Biochemist: Which surface of the target does this minibinder cover? The target is an arthropod ubiquitin-conjugating enzyme, E2 J1, and the binder has 86 residues.

The target sequence is MEAQYNLRSPAVKRLMREAKELHDATEEYFAQPLEDNLFEWHFTVRGPPESDFEGGVYHGRVILPPDYPMKPPSIILLTPNGRFEINKKICLSISGHHPESWQPSWSLRTALLAIIGFMPTHGSGAIGSLDYSTEERKQLAKKSQAWSCPSCGPVARLLKEPSESPDDREAADKEDRALAAQITFKVLIR

The starting binder is EEEEELKAEERAADARGEVSPEGRRNVLITFELYVELLTRAKGKSPKDFAFALEMIQRLRRSQRYQRLRGEPPVADLYARYLAATQ

Co-folded model of the target and the binder:
Amino acid sequence: MEAQYNLRSPAVKRLMREAKELHDATEEYFAQPLEDNLFEWHFTVRGPPESDFEGGVYHGRVILPPDYPMKPPSIILLTPNGRFEINKKICLSISGHHPESWQPSWSLRTALLAIIGFMPTHGSGAIGSLDYSTEERKQLAKKSQAWSCPSCGPVARLLKEPSESPDDREAADKEDRALAAQITFKVLIR
Amino acid sequence: EEEEELKAEERAADARGEVSPEGRRNVLITFELYVELLTRAKGKSPKDFAFALEMIQRLRRSQRYQRLRGEPPVADLYARYLAATQ
């Protein structure tokens, strides 16, 4: 009998739940699966204010393994940004832990918040980090607003326009922001 | 790297008006997943039904789906989709 294996897959159930949670863009991030692939998502994040990335809009990919969430996603930046090499897989870890310490309870939202928070940190010559000057990064931030993804089109329109109003998501994001603040960025060597 | 080469192959196929073997597989798997979700949600979960329907409509607007819609595996899934929307 043809089983409902795909619907009972933990990865599918988890990704459908996260797609619903991330469906509405925020001012800081948006992500959704590709139209034709639930296991590849594209994300867009806004550069943090008061940094070289202010005003920038950065787009990338999340590649999900078949056994997500037991294994971590791979994250790839596509928009030139002066901080991360584009088209290179990135792994996230907590406070210098290796990627193998991924926690299945973490979410794509937490990963996106971690990327945003990690952008302004110093790369210190790490593999996959780019050591562009402040001026170069600010020029890239301005250019990023017009950047277009072959799959998603112009990416700046994917984020909610900045608003002065407090939103109802502040409480829901609070725990994720605390976790994201503990995450450090490690590029896989070789 | 292998993933970069696969994406390059997909881009080359798109330029020729074709769908790569990996792109074809992804469309079929994705369509089947959403059709099964739609079918199971029918009459049981209006929110899941509406979400699955939205995802199917997104998939069907994609260029890769449109290029494949005449192929038997896609046509079979489309018939199942139509039956679930009755």

Structural biologist: It covers a target helix bearing Met16 and Lys20, the preceding loop around Leu7, the stretch from Gln32 to Asn37, and strand residues including Glu40 and Arg61. The structures and the outcomes at their interfaces are all computed predictions, not measurements.

Biochemist: What happens with binder asparagine 26 to leucine and glutamate 36 to methionine?

Structural biologist: That variant ranks worse than the start. Both sites are in the binder's second helix. Leu26 still rests against target Asn37, but Met36 gives up the glutamate's contact with target Leu7, and binder Thr30 loses its hydrogen bonds to the target backbone. Either mutation could be responsible.

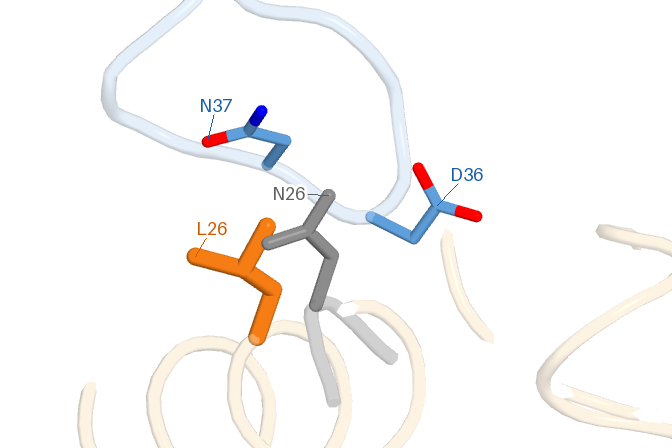
Asparagine 26 to leucine is shown beside target Asp36 and Asn37, with the old side chain gray, the new one orange and target residues blue. Each close-up shows one of several predicted models, with close polar atoms joined by dashes; only those that persist from model to model count as bonds in the text.

Biochemist: And arginine 40 to phenylalanine with aspartate 48 to leucine?

Structural biologist: The pair scores below the start. Asp48, in the binder's third helix, forms a salt bridge with target Lys20, whereas leucine can only lie against it. Phe40 loses the arginine's faint contact with target Leu7. The missing charge pair is a plausible cause, though it is not isolated.

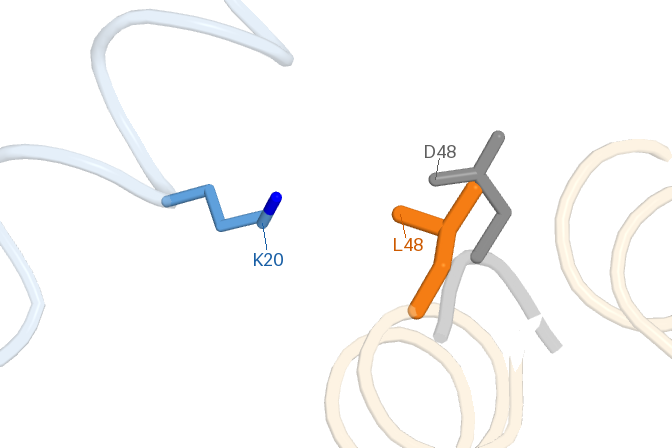
Aspartate 48 to leucine is shown with target Lys20.

Biochemist: What about glutamate 3 to tyrosine?

Structural biologist: It ranks about level with the start, which stays the running best. In the binder's first helix, Tyr3 keeps the contact with target Ile63 but drops the salt bridge to target Arg61. That bridge may be dispensable, or the ring may compensate.

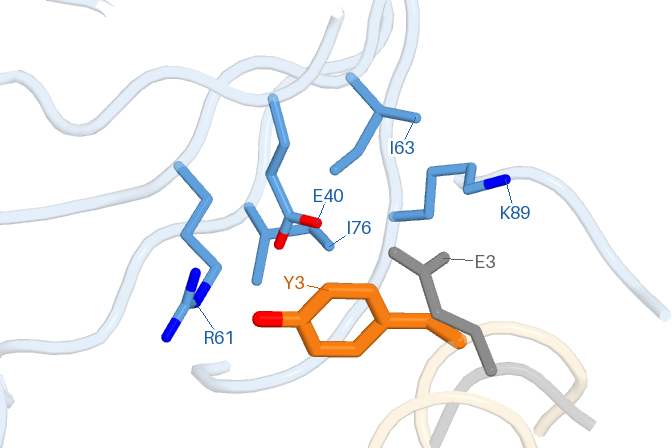
Glutamate 3 to tyrosine appears near target Arg61, Ile63 and Lys89.

Biochemist: How do valine 27 to histidine and methionine 55 to tryptophan fare?

Structural biologist: Together they underperform badly in silico. Binder His27 adds a hydrogen bond to target Asp36, and Trp55 lies against target Ala19 and Pro33, where methionine only grazes the proline. However, target Arg61 loses its bridge to binder Glu3 and has the similarly charged binder Arg11 nearby. The larger side chains may shift the binder unfavorably.

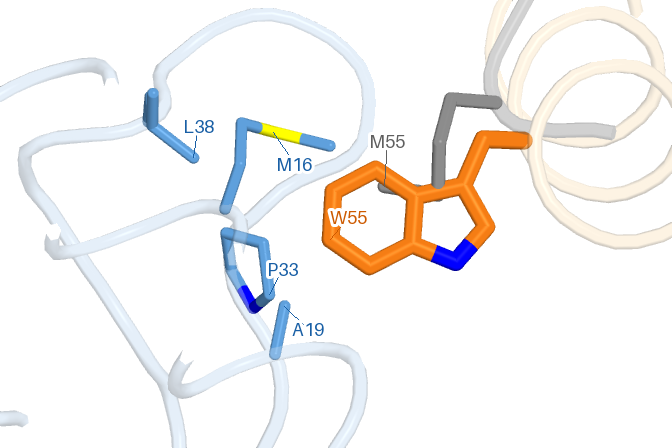
Methionine 55 to tryptophan is drawn with target Met16, Ala19, Pro33 and Leu38.

Biochemist: What does threonine 30 to phenylalanine do?

Structural biologist: It scores about the same as the start and is not kept. Binder Thr30 hydrogen bonds to the backbone of target Asp36 and Asn37. The ring cannot, but it spreads across both residues and target Tyr5, Leu38 and Phe39. Broader packing seems to offset the lost bonds.

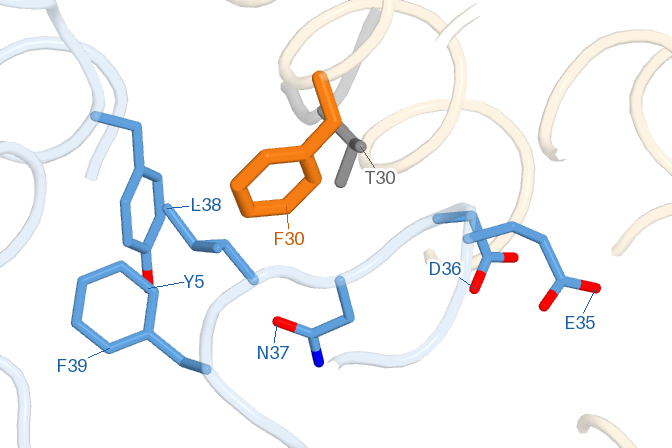
Threonine 30 to phenylalanine is shown with target Tyr5 and Glu35 through Phe39.

Biochemist: And glutamate 1 to aspartate with glutamate 32 to asparagine?

Structural biologist: This variant outperforms the start in silico and becomes the running best, so both mutations carry forward. At the binder's tip, either residue only brushes target Lys89, and position 32, in the second helix, has no stable target contact before or after. One negative charge is gone, but the contacts do not explain the gain.

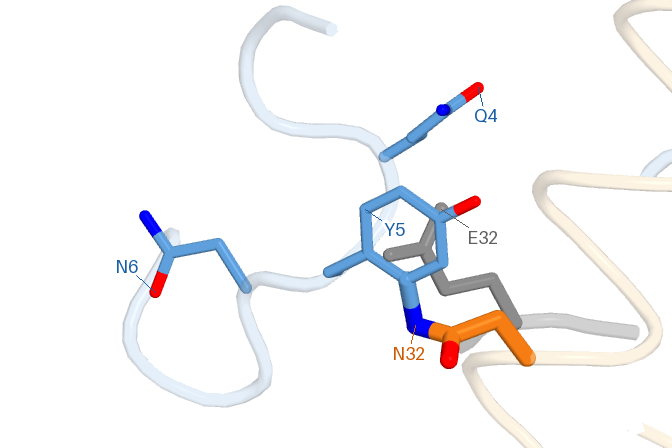
Glutamate 32 to asparagine appears with target Gln4, Tyr5 and Asn6.

Biochemist: On that background, what about glutamate 4 to tryptophan and threonine 30 to asparagine?

Structural biologist: The result is inferior by the score. In the running best, binder Glu4 pairs with target Arg61, and tryptophan trades that salt bridge for contact with target Asn87. Asn30 adds a hydrogen bond to the backbone of target Leu38, while binder Tyr34 leaves target Met16. The losses apparently outweigh the gains.

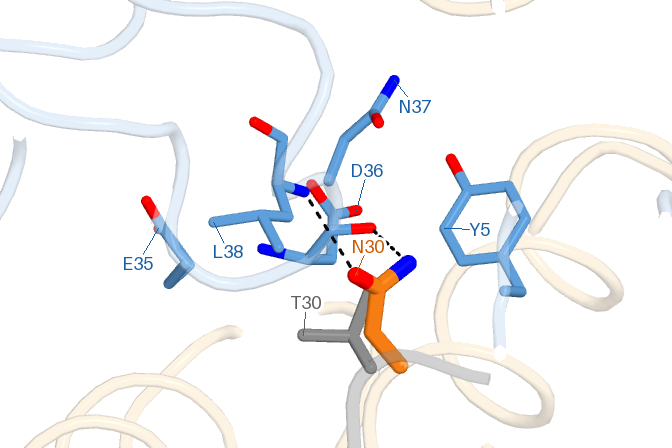
Threonine 30 to asparagine is drawn beside target Asp36, Asn37 and Leu38.

Biochemist: How about glutamate 3 to glutamine with valine 27 to tyrosine?

Structural biologist: That scores far below the running best. Binder Glu3 now pairs with target Lys89, a bridge that neutral glutamine cannot make. Tyr27 touches target Asp36, as valine does. Both variants with a ring at binder position 27 fall steeply, which suggests limited room, although each carries another mutation.

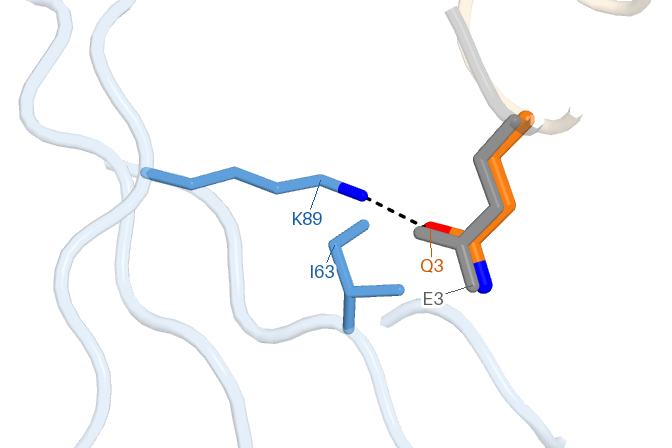
Glutamate 3 to glutamine is shown with target Ile63 and Lys89.

Biochemist: What comes of arginine 58 to lysine?

Structural biologist: It ranks far worse, despite keeping the charge. From the binder's third helix, Arg58 hydrogen bonds to the backbone of target Pro33 and lies along target Glu35. Lysine bonds to target Gln32 instead. The reach and flat, hydrogen-donating tip of arginine probably matter here.

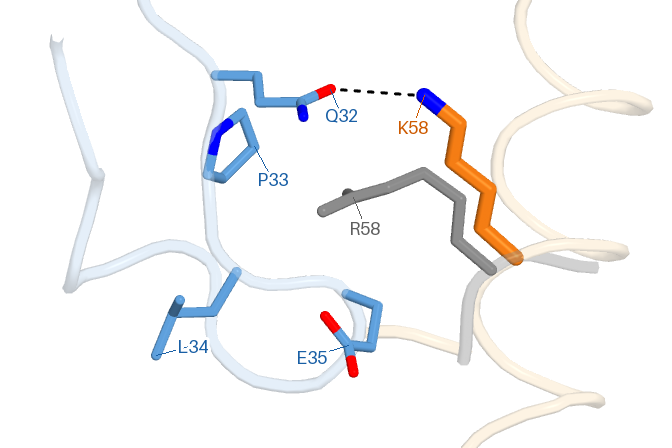
Arginine 58 to lysine appears beside target Gln32 through Glu35.

Biochemist: And asparagine 32 to tyrosine with arginine 58 to valine?

Structural biologist: By the score, the variant is far inferior. Binder Tyr32 gains contacts with target Met1 and Leu7. Val58 still touches target Glu35, but its side chain cannot bond to the target's Pro33 backbone. Lysine loses that bond too, making position 58 the likelier cause.

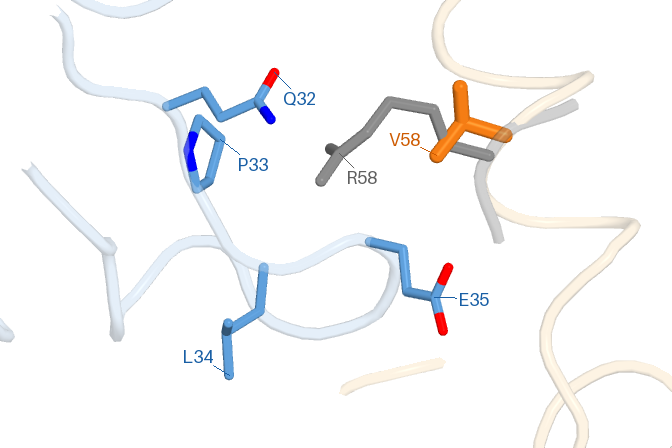
Arginine 58 to valine is drawn with target Gln32, Pro33, Leu34 and Glu35.

Biochemist: What about leucine 59 to isoleucine?

Structural biologist: It underperforms the running best in silico. This third-helix residue keeps its contact with target Asp36 and adds target Glu35, so the contacts offer no clear reason. Isoleucine branches closer to the backbone, which may suit the helix less well.

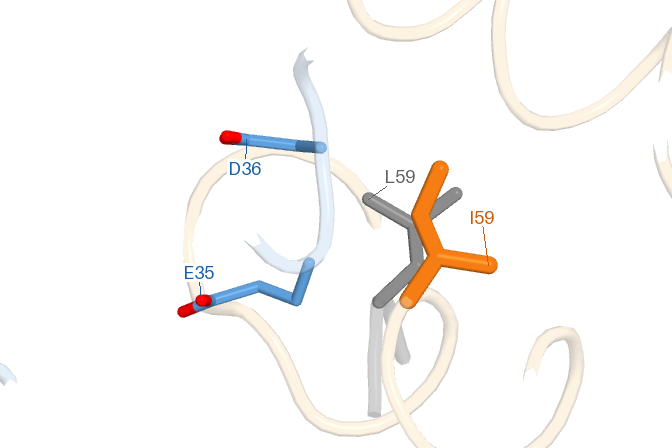
Leucine 59 to isoleucine is shown against target Glu35 and Asp36.

Biochemist: How do arginine 25 to methionine and arginine 40 to glycine compare?

Structural biologist: They rank worse than the running best. Binder Met25 exchanges a salt bridge with target Glu2 for contact with target Met1, and Gly40 has no side chain to reach target Leu7. Glycine may also loosen the second helix, but the two mutations cannot be separated.

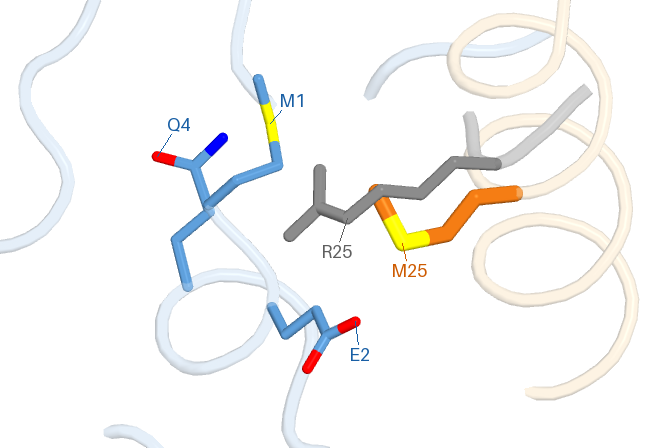
Arginine 25 to methionine appears near target Met1, Glu2 and Gln4.

Biochemist: What happens with asparagine 26 to aspartate and leucine 33 to isoleucine?

Structural biologist: The pair scores far below the running best. Binder Leu33 touches target Asn6, Leu7, Val12 and Met16, while isoleucine meets only target Tyr5 and Val12. Binder Asp26 settles against target Asn37, bringing negative charge toward an acidic loop. Altered packing, repulsion or both could contribute.

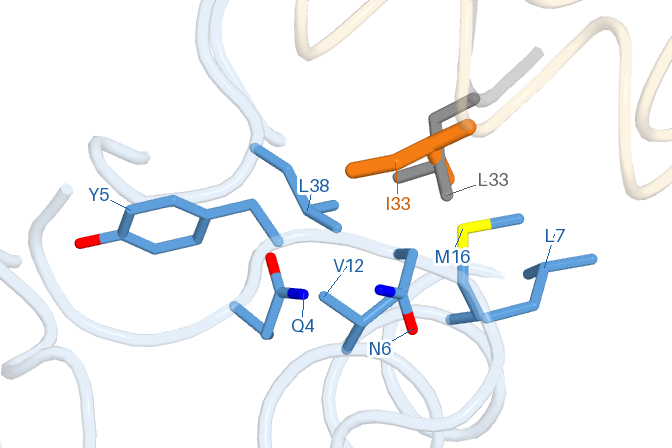
Leucine 33 to isoleucine is drawn among target Tyr5, Asn6, Leu7, Val12 and Met16.

Biochemist: And lysine 7 to aspartate with glutamate 36 to valine?

Structural biologist: This one is inferior by the score. Replacing binder Lys7 removes a positive charge near target Arg61, but also a salt bridge to target Glu40. Val36 no longer reaches target Leu7, and binder Glu4 loses its bridge to Arg61. Any relief of repulsion seems too small to compensate.

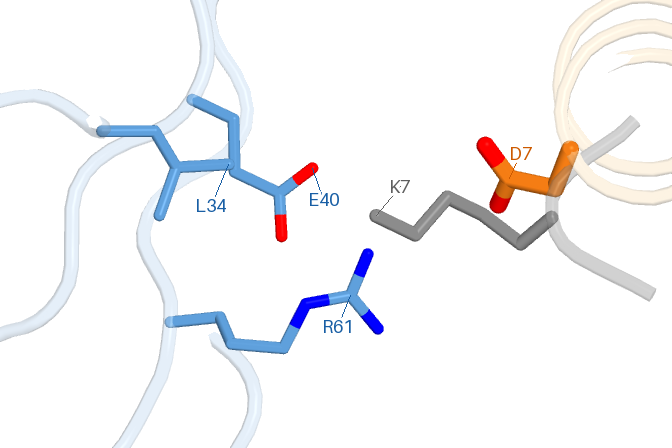
Lysine 7 to aspartate is shown with target Leu34, Glu40 and Arg61.

Biochemist: What does arginine 58 to histidine do?

Structural biologist: It underperforms by a wide margin in silico. The shorter histidine stays against target Glu35 but lacks the hydrogen bond to the backbone of target Pro33. Lysine and valine share that loss, which strengthens the inference that the bond matters.

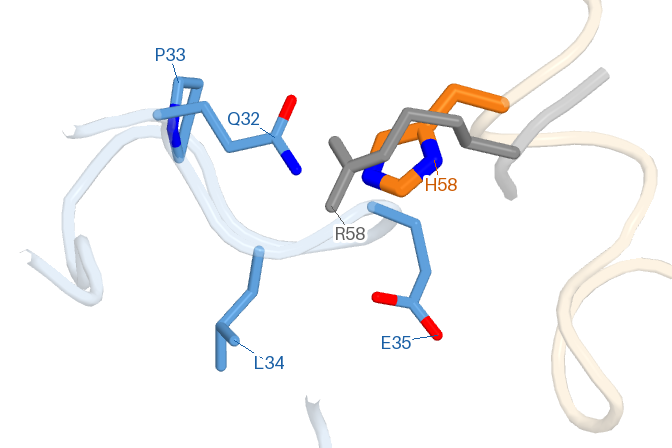
Arginine 58 to histidine appears alongside target Gln32 through Glu35.

Biochemist: How about asparagine 32 to tyrosine with leucine 59 to lysine?

Structural biologist: That combination ranks far worse. Binder Tyr32 again reaches target Leu7, while Lys59 swaps packing against target Asp36 for a hydrogen bond to the backbone of target Glu35. Binder Leu37 also leaves target Met16. A positive charge may be no substitute for leucine's shape, though the tyrosine could share the blame.

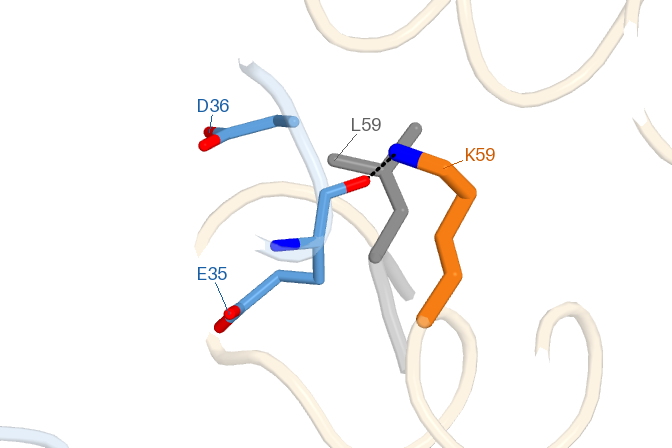
Leucine 59 to lysine is drawn beside target Glu35 and Asp36.

Biochemist: And leucine 33 to alanine?

Structural biologist: It scores above the running best and is kept. Of the leucine's target contacts, alanine retains only Met16. Along the same binder helix, however, Arg25 gains target Tyr5, Ile29 gains target Leu7, and Thr30 moves its hydrogen bond from the backbone of target Asp36 to that of Leu38. A small side chain may let the helix settle in a way that leucine and isoleucine do not.

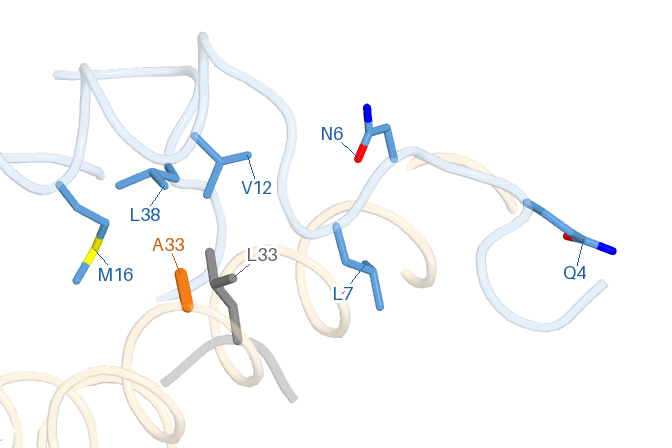
Leucine 33 to alanine is shown with target Asn6, Leu7, Val12, Met16 and Leu38.

Biochemist: Which design ranks best overall?

Structural biologist: The one combining glutamate 1 to aspartate, glutamate 32 to asparagine and leucine 33 to alanine. It ranks far better than the start, and its interface is predicted with confidence.

Its sequence is DEEEELKAEERAADARGEVSPEGRRNVLITFNAYVELLTRAKGKSPKDFAFALEMIQRLRRSQRYQRLRGEPPVADLYARYLAATQ

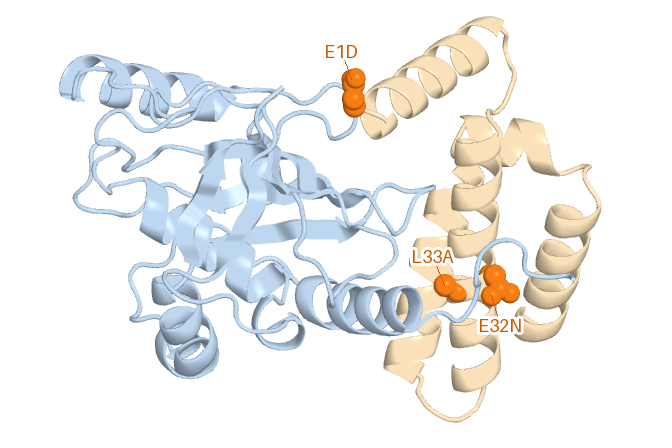
The final complex shows the target in pale blue and the binder in pale orange, with side chains that differ from the start as orange spheres.

Biochemist: So what does this target want from a binder?

Structural biologist: The predictions most clearly favor arginine at binder position 58, bonded to the backbone of target Pro33, with leucine at 59 against target Glu35 and Asp36. They prefer a small residue at 33, where alanine joins binder Tyr34 and Leu37 around target Met16. Binder Phe51 covers more of that target helix, and position 30 accepts threonine or phenylalanine.

Around these, the best model pairs binder Glu3, Lys7, Glu36, Asp48 and Arg64 with target Lys89, Glu40, Arg8, Lys20 and Asp36, respectively, though no variant isolates the value of these bridges. The predictions disfavor replacing binder Arg58 or Leu59. Less certainly, because the evidence comes from paired mutations, they also disfavor rings at binder positions 27 and 32 and the removal of charges at 7, 36, 40 and 48.